Interviewer: The target is the bacterial ribonuclease VapC: MTLFLLDTNAVSDLLRRPAGPVAERVRLVGEDNICMSIVVSAELEYGAGKKADRTLERRIEEIRRRIPVMAFEQPADLHYGIIRARLEAKGRQIGANDLFIAAHALALGATLVTDNIREFSRVPDLPIENWLRH

The starting design is a 92-residue minibinder: SRRYYDRRLSQEIESIERHGAPELARTLRRLLERARESADDPPRQYDYFYAAARAATTFNRAYRRHGGDVEAAEAAVERRRGGRIRELLARR

Predicted starting complex, target first:
Amino acid sequence: MTLFLLDTNAVSDLLRRPAGPVAERVRLVGEDNICMSIVVSAELEYGAGKKADRTLERRIEEIRRRIPVMAFEQPADLHYGIIRARLEAKGRQIGANDLFIAAHALALGATLVTDNIREFSRVPDLPIENWLRH
Amino acid sequence: SRRYYDRRLSQEIESIERHGAPELARTLRRLLERARESADDPPRQYDYFYAAARAATTFNRAYRRHGGDVEAAEAAVERRRGGRIRELLARR
Repeated sequence: MTLFLLDTNAVSDLLRRPAGPVAERVRLVGEDNICMSIVVSAELEYGAGKKADRTLERRIEEIRRRIPVMAFEQPADLHYGIIRARLEAKGRQIGANDLFIAAHALALGATLVTDNIREFSRVPDLPIENWLRH
Repeated sequence: SRRYYDRRLSQEIESIERHGAPELARTLRRLLERARESADDPPRQYDYFYAAARAATTFNRAYRRHGGDVEAAEAAVERRRGGRIRELLARR
């Protein structure tokens, strides 16, 4: 069964729209096949802290009970190093947090769910799906 | 350095061999040999490292998922990585 790693925008859509396109795809593929990176969770914590919005904080806690937050563990560090070095050798770059998320997806054998196709397509052979487009 | 990735991936390949997949280990060693030959073309060299890393990760995940079934792990590598590996090894 395919494991899906949701990026920050995908999780944010799930938070904002419980009957939206991401929520529909979660229902179709099954909640047991969904996860997020600790890097995504960190971005959600930053966003909630910046807003100081207690309702948002509670929603984030609820979604973390439904969707596992995966620790960044070996071999994600190996994939991070190789991807970063390869991109630099080709004169290309990807955002720092996005690089961690891509490496995490590779280590988990997961398909990355993102609407930032241009950025993540720079990582070779990373399976990508966009659940925010109809 | 690139010598680091050679050493790290060599260790992963030795582990795959010890788990009972010597033919896969031999194939992945060919990727490392091509990486060594490509030191003057870093993007090409990293293509080989990347393919080896992806195959090792695929093997290890399938091995664990299937309770140590080596044949199932080898099949997972062939299904998910085999085409790319053959493409890279066919390069001049």

Where do they meet?

Designer: On a mostly helical patch of the target, from Leu78 to Lys90 and from Leu106 to Gly109, plus loop residues Pro124 and Asp125. The binder's third helix supplies most contacts, helped by its first. Every structure and outcome here is a computer prediction, with nothing measured in a lab.

Interviewer: Call the best design at each point the parent sequence. The first candidate puts glutamate in place of both Arg61 and Arg84. Does that hurt binding?

Designer: Binder Arg61 lies against target Leu108 and Gly109, hydrogen-bonding to the Leu108 backbone, while binder Arg84 grazes target Asp125. Yes, it hurts predicted binding. No reliable pose emerges, so contacts cannot say which charge reversal matters.

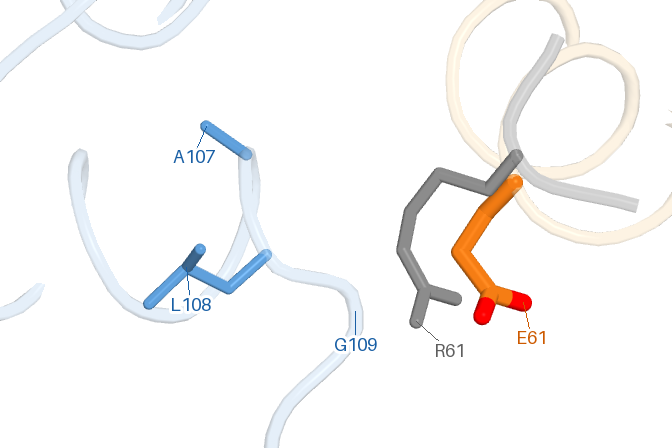
Glutamate in place of Arg61, with the old side chain gray, the new one orange, and target Ala107, Leu108 and Gly109 blue. Throughout, dashed lines are the polar contacts of just the one model drawn; the text counts only contacts that most of the models share.

Interviewer: With valine in place of Ala53, is this a worse binder than the parent sequence?

Designer: That third-helix alanine lightly touches target Leu78, His79 and Ile82. Yes, the candidate is predicted to bind worse. Its placement is uncertain, but a branched side chain may need more room than this spot offers.

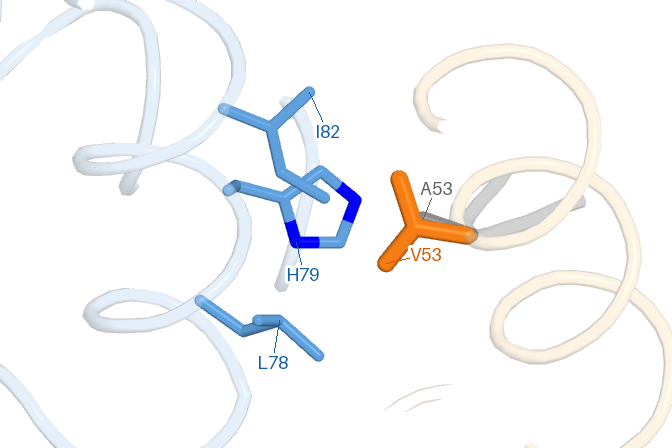
Valine in place of Ala53, with target Leu78, His79 and Ile82.

Interviewer: Would serine in place of Thr57 be worth keeping?

Designer: The threonine, a turn further along, hydrogen-bonds to target His79 and rests on target Ala107. No, predicted binding declines, and the pose is unresolved. Serine retains a hydroxyl, so threonine's methyl probably matters for packing or for orienting that bond.

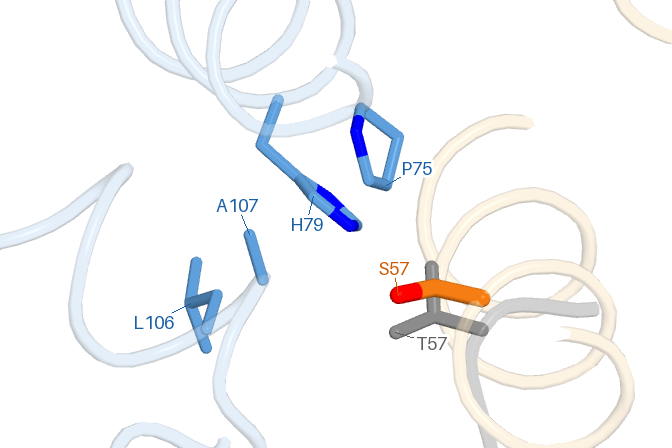
Serine in place of Thr57, with target Pro75, His79, Leu106 and Ala107.

Interviewer: Do phenylalanine in place of Tyr46 and alanine in place of Asp47 hurt binding?

Designer: The tyrosine covers target Ala85 and Arg86, and the aspartate forms a salt bridge with that arginine. Yes, together they hurt modelled binding, leaving no dependable pose. Alanine cannot make the bridge, a plausible cause, though the tyrosine hydroxyl disappears too.

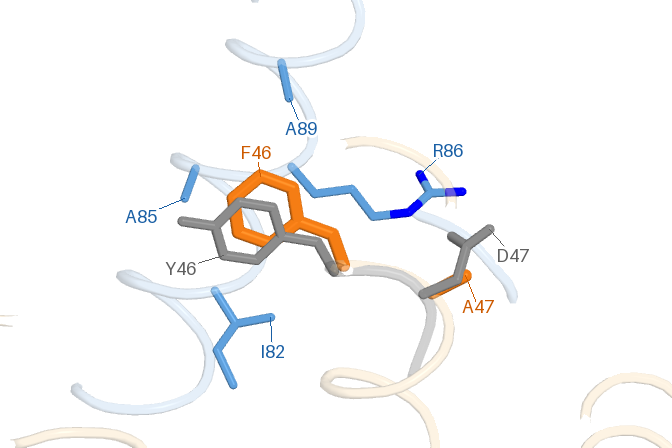
Phenylalanine in place of Tyr46 and alanine in place of Asp47, overlaid on the parent pose with target Ile82, Ala85, Arg86 and Ala89.

Interviewer: Is the binder worse with tyrosine in place of Arg8 and threonine in place of Leu9?

Designer: In the first helix, the arginine leans on target Leu78, and the leucine brushes target Leu78 and Ile82. Yes, it is expected to bind worse. Without a trustworthy pose, the contacts offer no explanation.

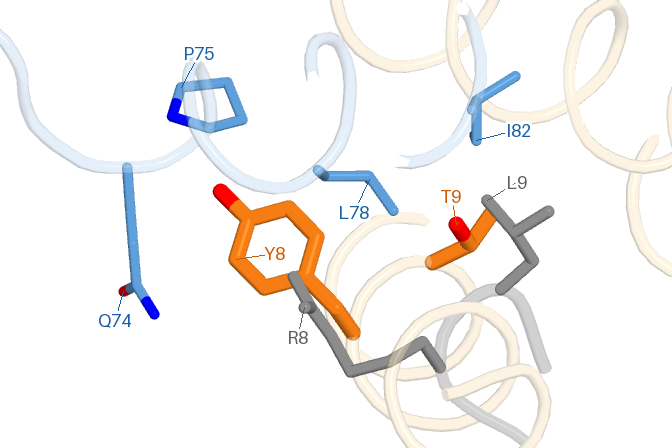
Tyrosine in place of Arg8 and threonine in place of Leu9, with target Gln74, Pro75, Leu78 and Ile82.

Interviewer: Would phenylalanine in place of Tyr5 be worth adopting?

Designer: This first-helix tyrosine sits against target Leu78, Gly81 and Ile82, hydrogen-bonding to the glycine's backbone. Yes, predicted binding improves, and this becomes the parent sequence. Phenylalanine keeps the same packing without the bond. The patch is largely nonpolar, so the hydroxyl may not repay the cost of leaving water.

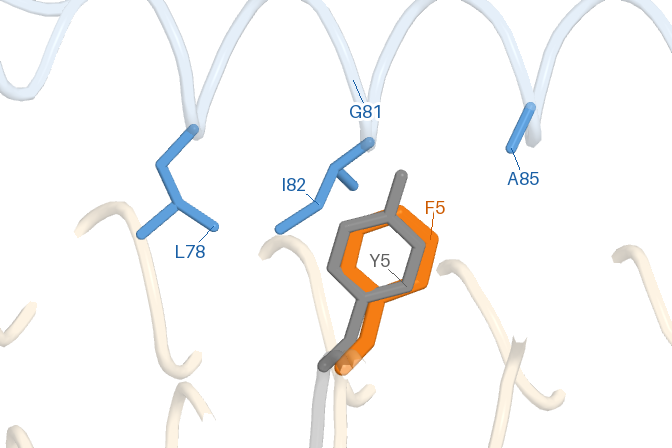
Phenylalanine in place of Tyr5, with target Leu78, Gly81, Ile82 and Ala85.

Interviewer: Do methionine in place of Arg8 and glutamate in place of Asp47 hurt binding?

Designer: The old residues meet target Leu78 and Arg86, respectively. Yes, computed binding suffers badly, and the binder finds no convincing position. Glutamate keeps the charge but reaches further, which might spoil the salt bridge, although the methionine could equally be responsible.

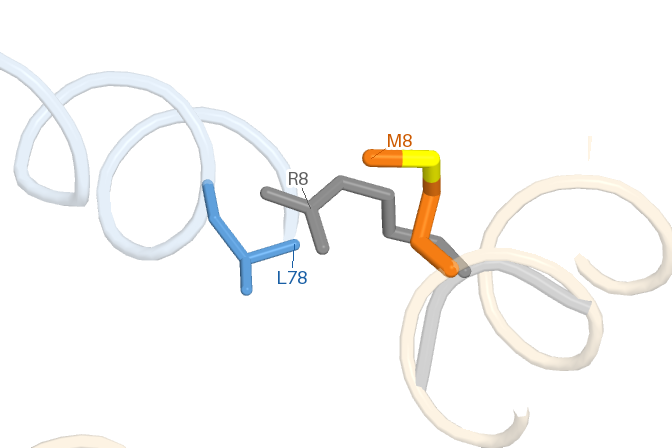
Methionine in place of Arg8, overlaid on the parent pose with target Leu78.

Interviewer: Is the binder worse with arginine in place of Tyr4 and aspartate in place of Phe49?

Designer: The first-helix tyrosine has no lasting target contact, and the third-helix phenylalanine only skims target Ile82. No, it is predicted to bind far better, and both swaps join the parent sequence. Binder Asp49 packs against target Ile82, while binder Arg4 makes no steady contact. Elsewhere, binder Phe5 gains packing with target Ala85, and binder Arg8 a salt bridge with target Asp77. The first helix may settle more favorably, but neither swap can be credited alone.

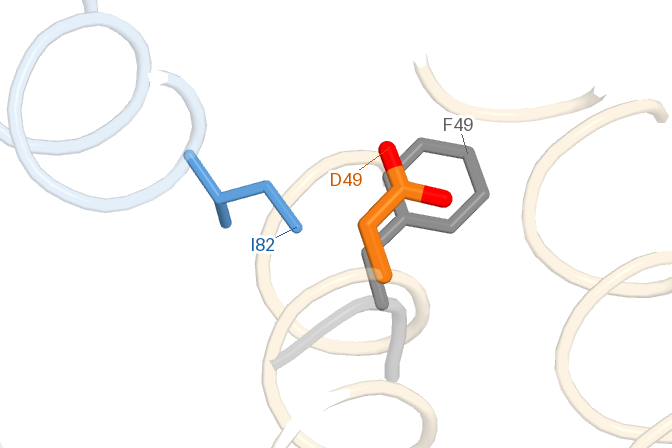
Aspartate in place of Phe49, with target Ile82.

Interviewer: Would leucine in place of Arg54 be worth keeping?

Designer: From the third helix, this arginine contacts target His79 and Leu106 and hydrogen-bonds to the backbone of target Pro124 and Asp125. No, predicted binding declines sharply. Leucine packs against target His79, Leu106 and Asp125, but its side chain cannot donate hydrogen bonds, suggesting that packing alone is insufficient here.

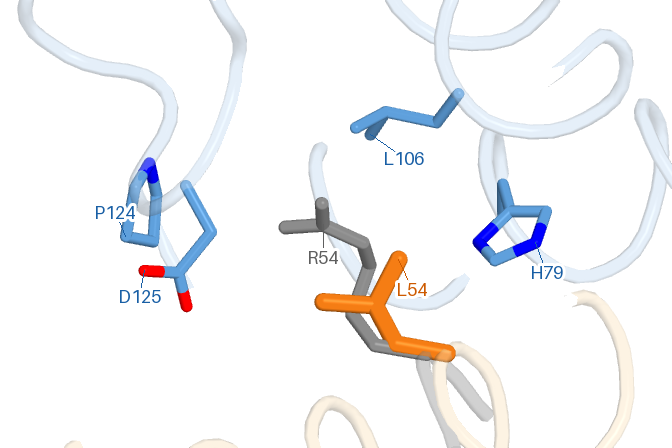
Leucine in place of Arg54, with target His79, Leu106, Pro124 and Asp125.

Interviewer: Do tyrosine in place of Thr57 and leucine in place of Arg61 hurt binding?

Designer: The threonine now touches target Pro75 and Ala107 while bonding to target His79, and the arginine still holds target Leu108 and Gly109. Yes, they hurt modelled binding severely. No clear pose results. Crowding by the tyrosine ring is plausible, but this pair cannot separate the swaps.

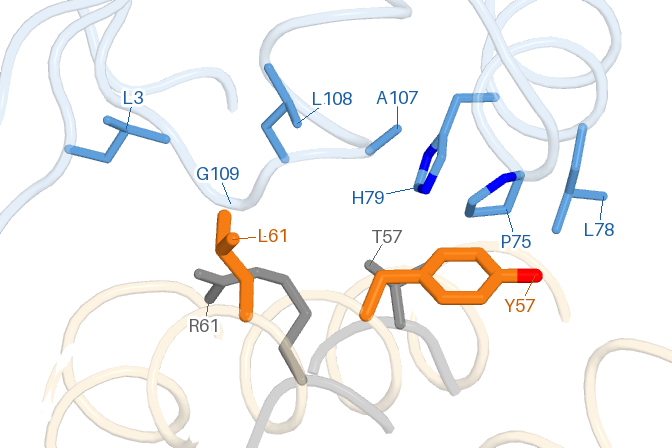
Tyrosine in place of Thr57 and leucine in place of Arg61, with target residues including Pro75, His79, Ala107 and Leu108.

Interviewer: Is the binder worse with isoleucine in place of both Ala52 and Arg61?

Designer: Both are in the third helix, the alanine without regular target contact and the arginine bonded to the backbone of target Leu108. No, it is predicted to bind far better, so both swaps carry forward. Binder Ile61 loses that bond but still packs against the leucine, a good nonpolar match. Binder Ile52 makes no steady target contact, though it might support the binder's fold. Their shares of the gain are unknown.

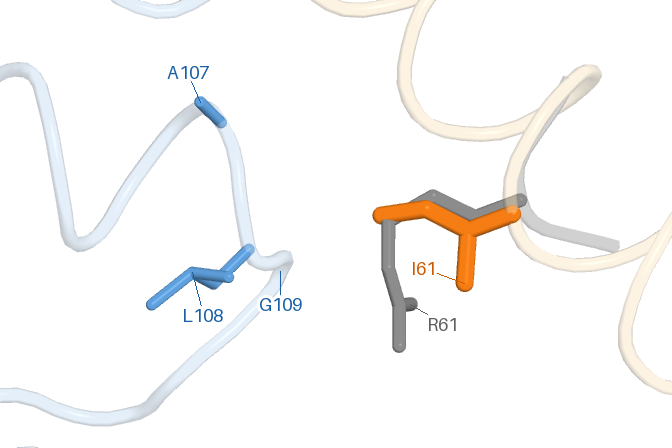
Isoleucine in place of Arg61, with target Ala107, Leu108 and Gly109.

Interviewer: Would glutamine in place of Tyr50 be worth adopting?

Designer: This third-helix ring spans target Ile82, Ile83, Leu106 and Pro124, with a hydrogen bond to the proline's backbone. No, computed binding falls steeply, with no credible pose. Glutamine can form hydrogen bonds but probably cannot replace a broad ring among those nonpolar side chains.

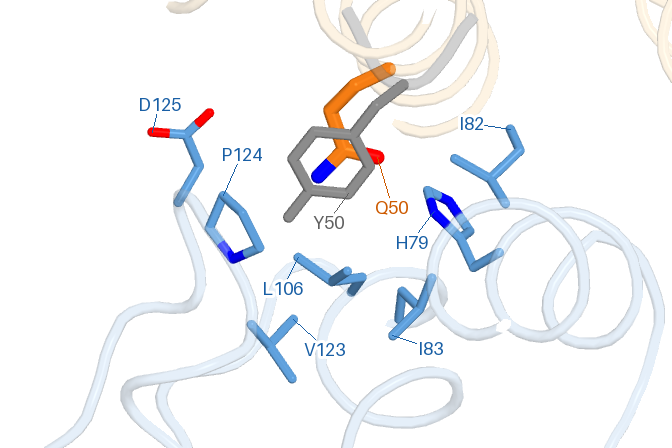
Glutamine in place of Tyr50, with target residues including Ile82, Ile83, Leu106 and Pro124.

Interviewer: Do tryptophan in place of Pro42 and serine in place of Thr57 hurt binding?

Designer: The proline just reaches target Ala89, and the threonine engages target His79 and Ala107. Yes, predicted binding is much weaker. Tryptophan adds no real packing. Serine keeps the bond to target His79 but loses target Ala107, and binder Ile61 comes off target Leu108. That fits a role for threonine's methyl, although tryptophan may contribute to the loss.

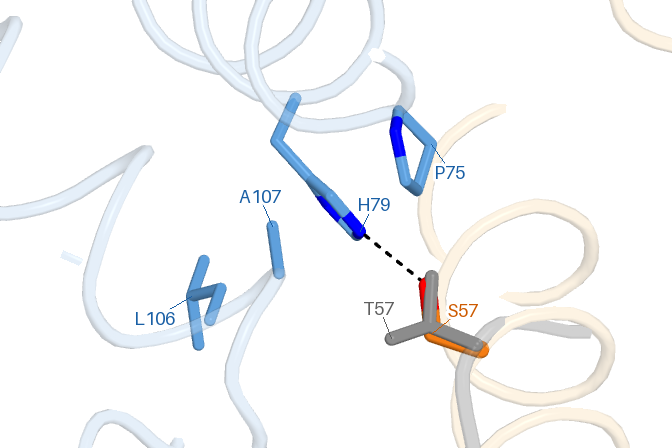
Serine in place of Thr57, with target Pro75, His79, Leu106 and Ala107.

Interviewer: Is the binder worse with glutamate in place of Arg54?

Designer: In this parent sequence, the arginine rests on target Leu106 and bonds to the backbone of target Asp125. Yes, it is expected to bind far worse. Glutamate merely brushes target His79 and Leu106. Like leucine, it lacks a donor for that bond, and the target's aspartate may also repel it.

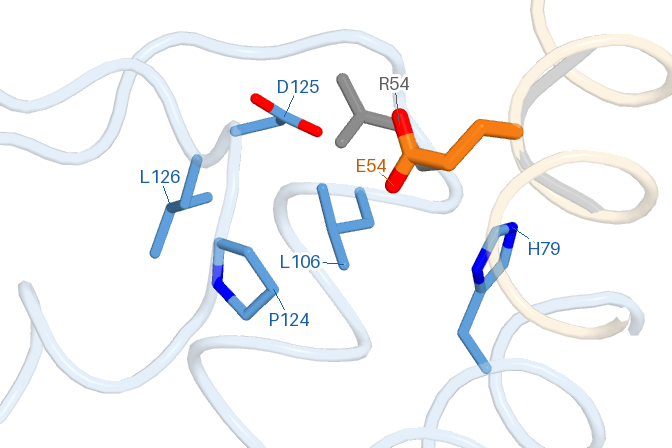
Glutamate in place of Arg54, with target His79, Leu106, Pro124, Asp125 and Leu126.

Interviewer: Would tyrosine in place of Arg80 be worth keeping?

Designer: This arginine, in the binder's fourth helix, only grazes target Gly109. Not especially; predicted binding barely changes, and the parent sequence stays. Tyrosine makes no persistent target contact, so the position seems peripheral.

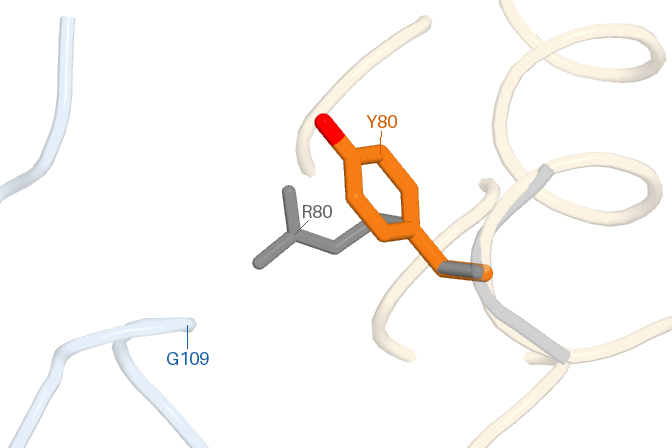
Tyrosine in place of binder Arg80, with target Gly109.

Interviewer: Does leucine in place of both Pro43 and Thr57 hurt binding?

Designer: The proline, early in the third helix, sits on target Ala89 and Lys90, while the threonine meets target His79 and Ala107. Yes, modelled binding drops greatly. The leucines keep those neighbors, but the bond to the histidine disappears. Binder Tyr50 also loses target Leu106, binder Arg54 its bond to target Asp125, and binder Ile61 its hold on target Leu108. Extra bulk at either position may displace the helix.

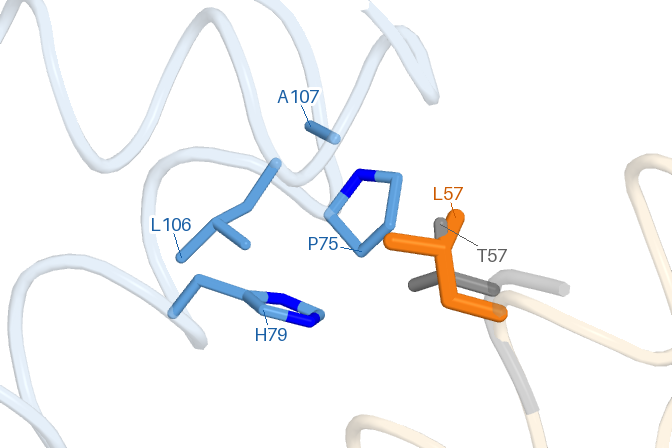
Leucine in place of Thr57, with target Pro75, His79, Leu106 and Ala107.

Interviewer: Is the binder worse with serine in place of Ala53?

Designer: The alanine still lightly touches target Leu78, His79 and Ile82. Yes, it is predicted to bind far worse. Serine makes the same faint contacts, so they do not explain the loss. Since valine also does worse, this spot may need something both tiny and nonpolar, or alanine's strong preference for helices.

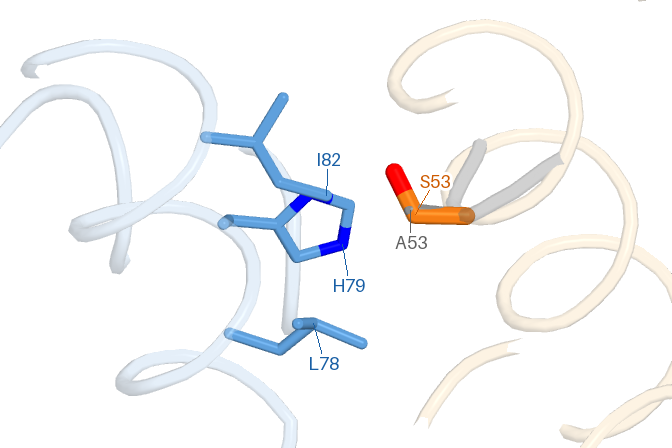
Serine in place of Ala53, with target Leu78, His79 and Ile82.

Interviewer: Which candidate ranks best overall?

Designer: The one carrying Arg4, Phe5, Asp49, Ile52 and Ile61. It is predicted to bind far better than the start, with a confidently modelled interface that also includes a salt bridge from binder Arg81 to target Asp125.

Its sequence is: SRRRFDRRLSQEIESIERHGAPELARTLRRLLERARESADDPPRQYDYDYAIARAATTFNIAYRRHGGDVEAAEAAVERRRGGRIRELLARR

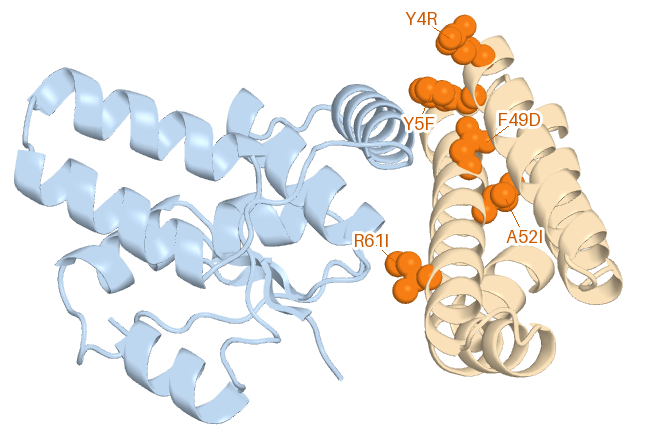
The whole final complex, with the target pale blue, the binder pale orange and side chains that differ from the start as orange spheres.

Interviewer: What does this target want from a binder?

Designer: The predictions favor a closely fitted third helix. That means tyrosine at 50 for the nonpolar patch around target Ile82 and Pro124, alanine at 53, arginine at 54 to bond with the backbone of target Asp125, and threonine at 57 for target His79 and Ala107. Binder Pro43, Tyr46 and Asp47 cover the region around target Arg86 and Ala89, though their support comes only from paired swaps.

On the first helix, they favor phenylalanine over tyrosine at 5, with arginine at 8 reaching target Asp77. Binder Arg4 with Asp49, and Ile52 with Ile61, are favored as pairs. They argue against removing the ring at 50, putting anything larger or more polar at 53, losing the hydrogen-bond donor at 54, and either trimming or enlarging the threonine at 57.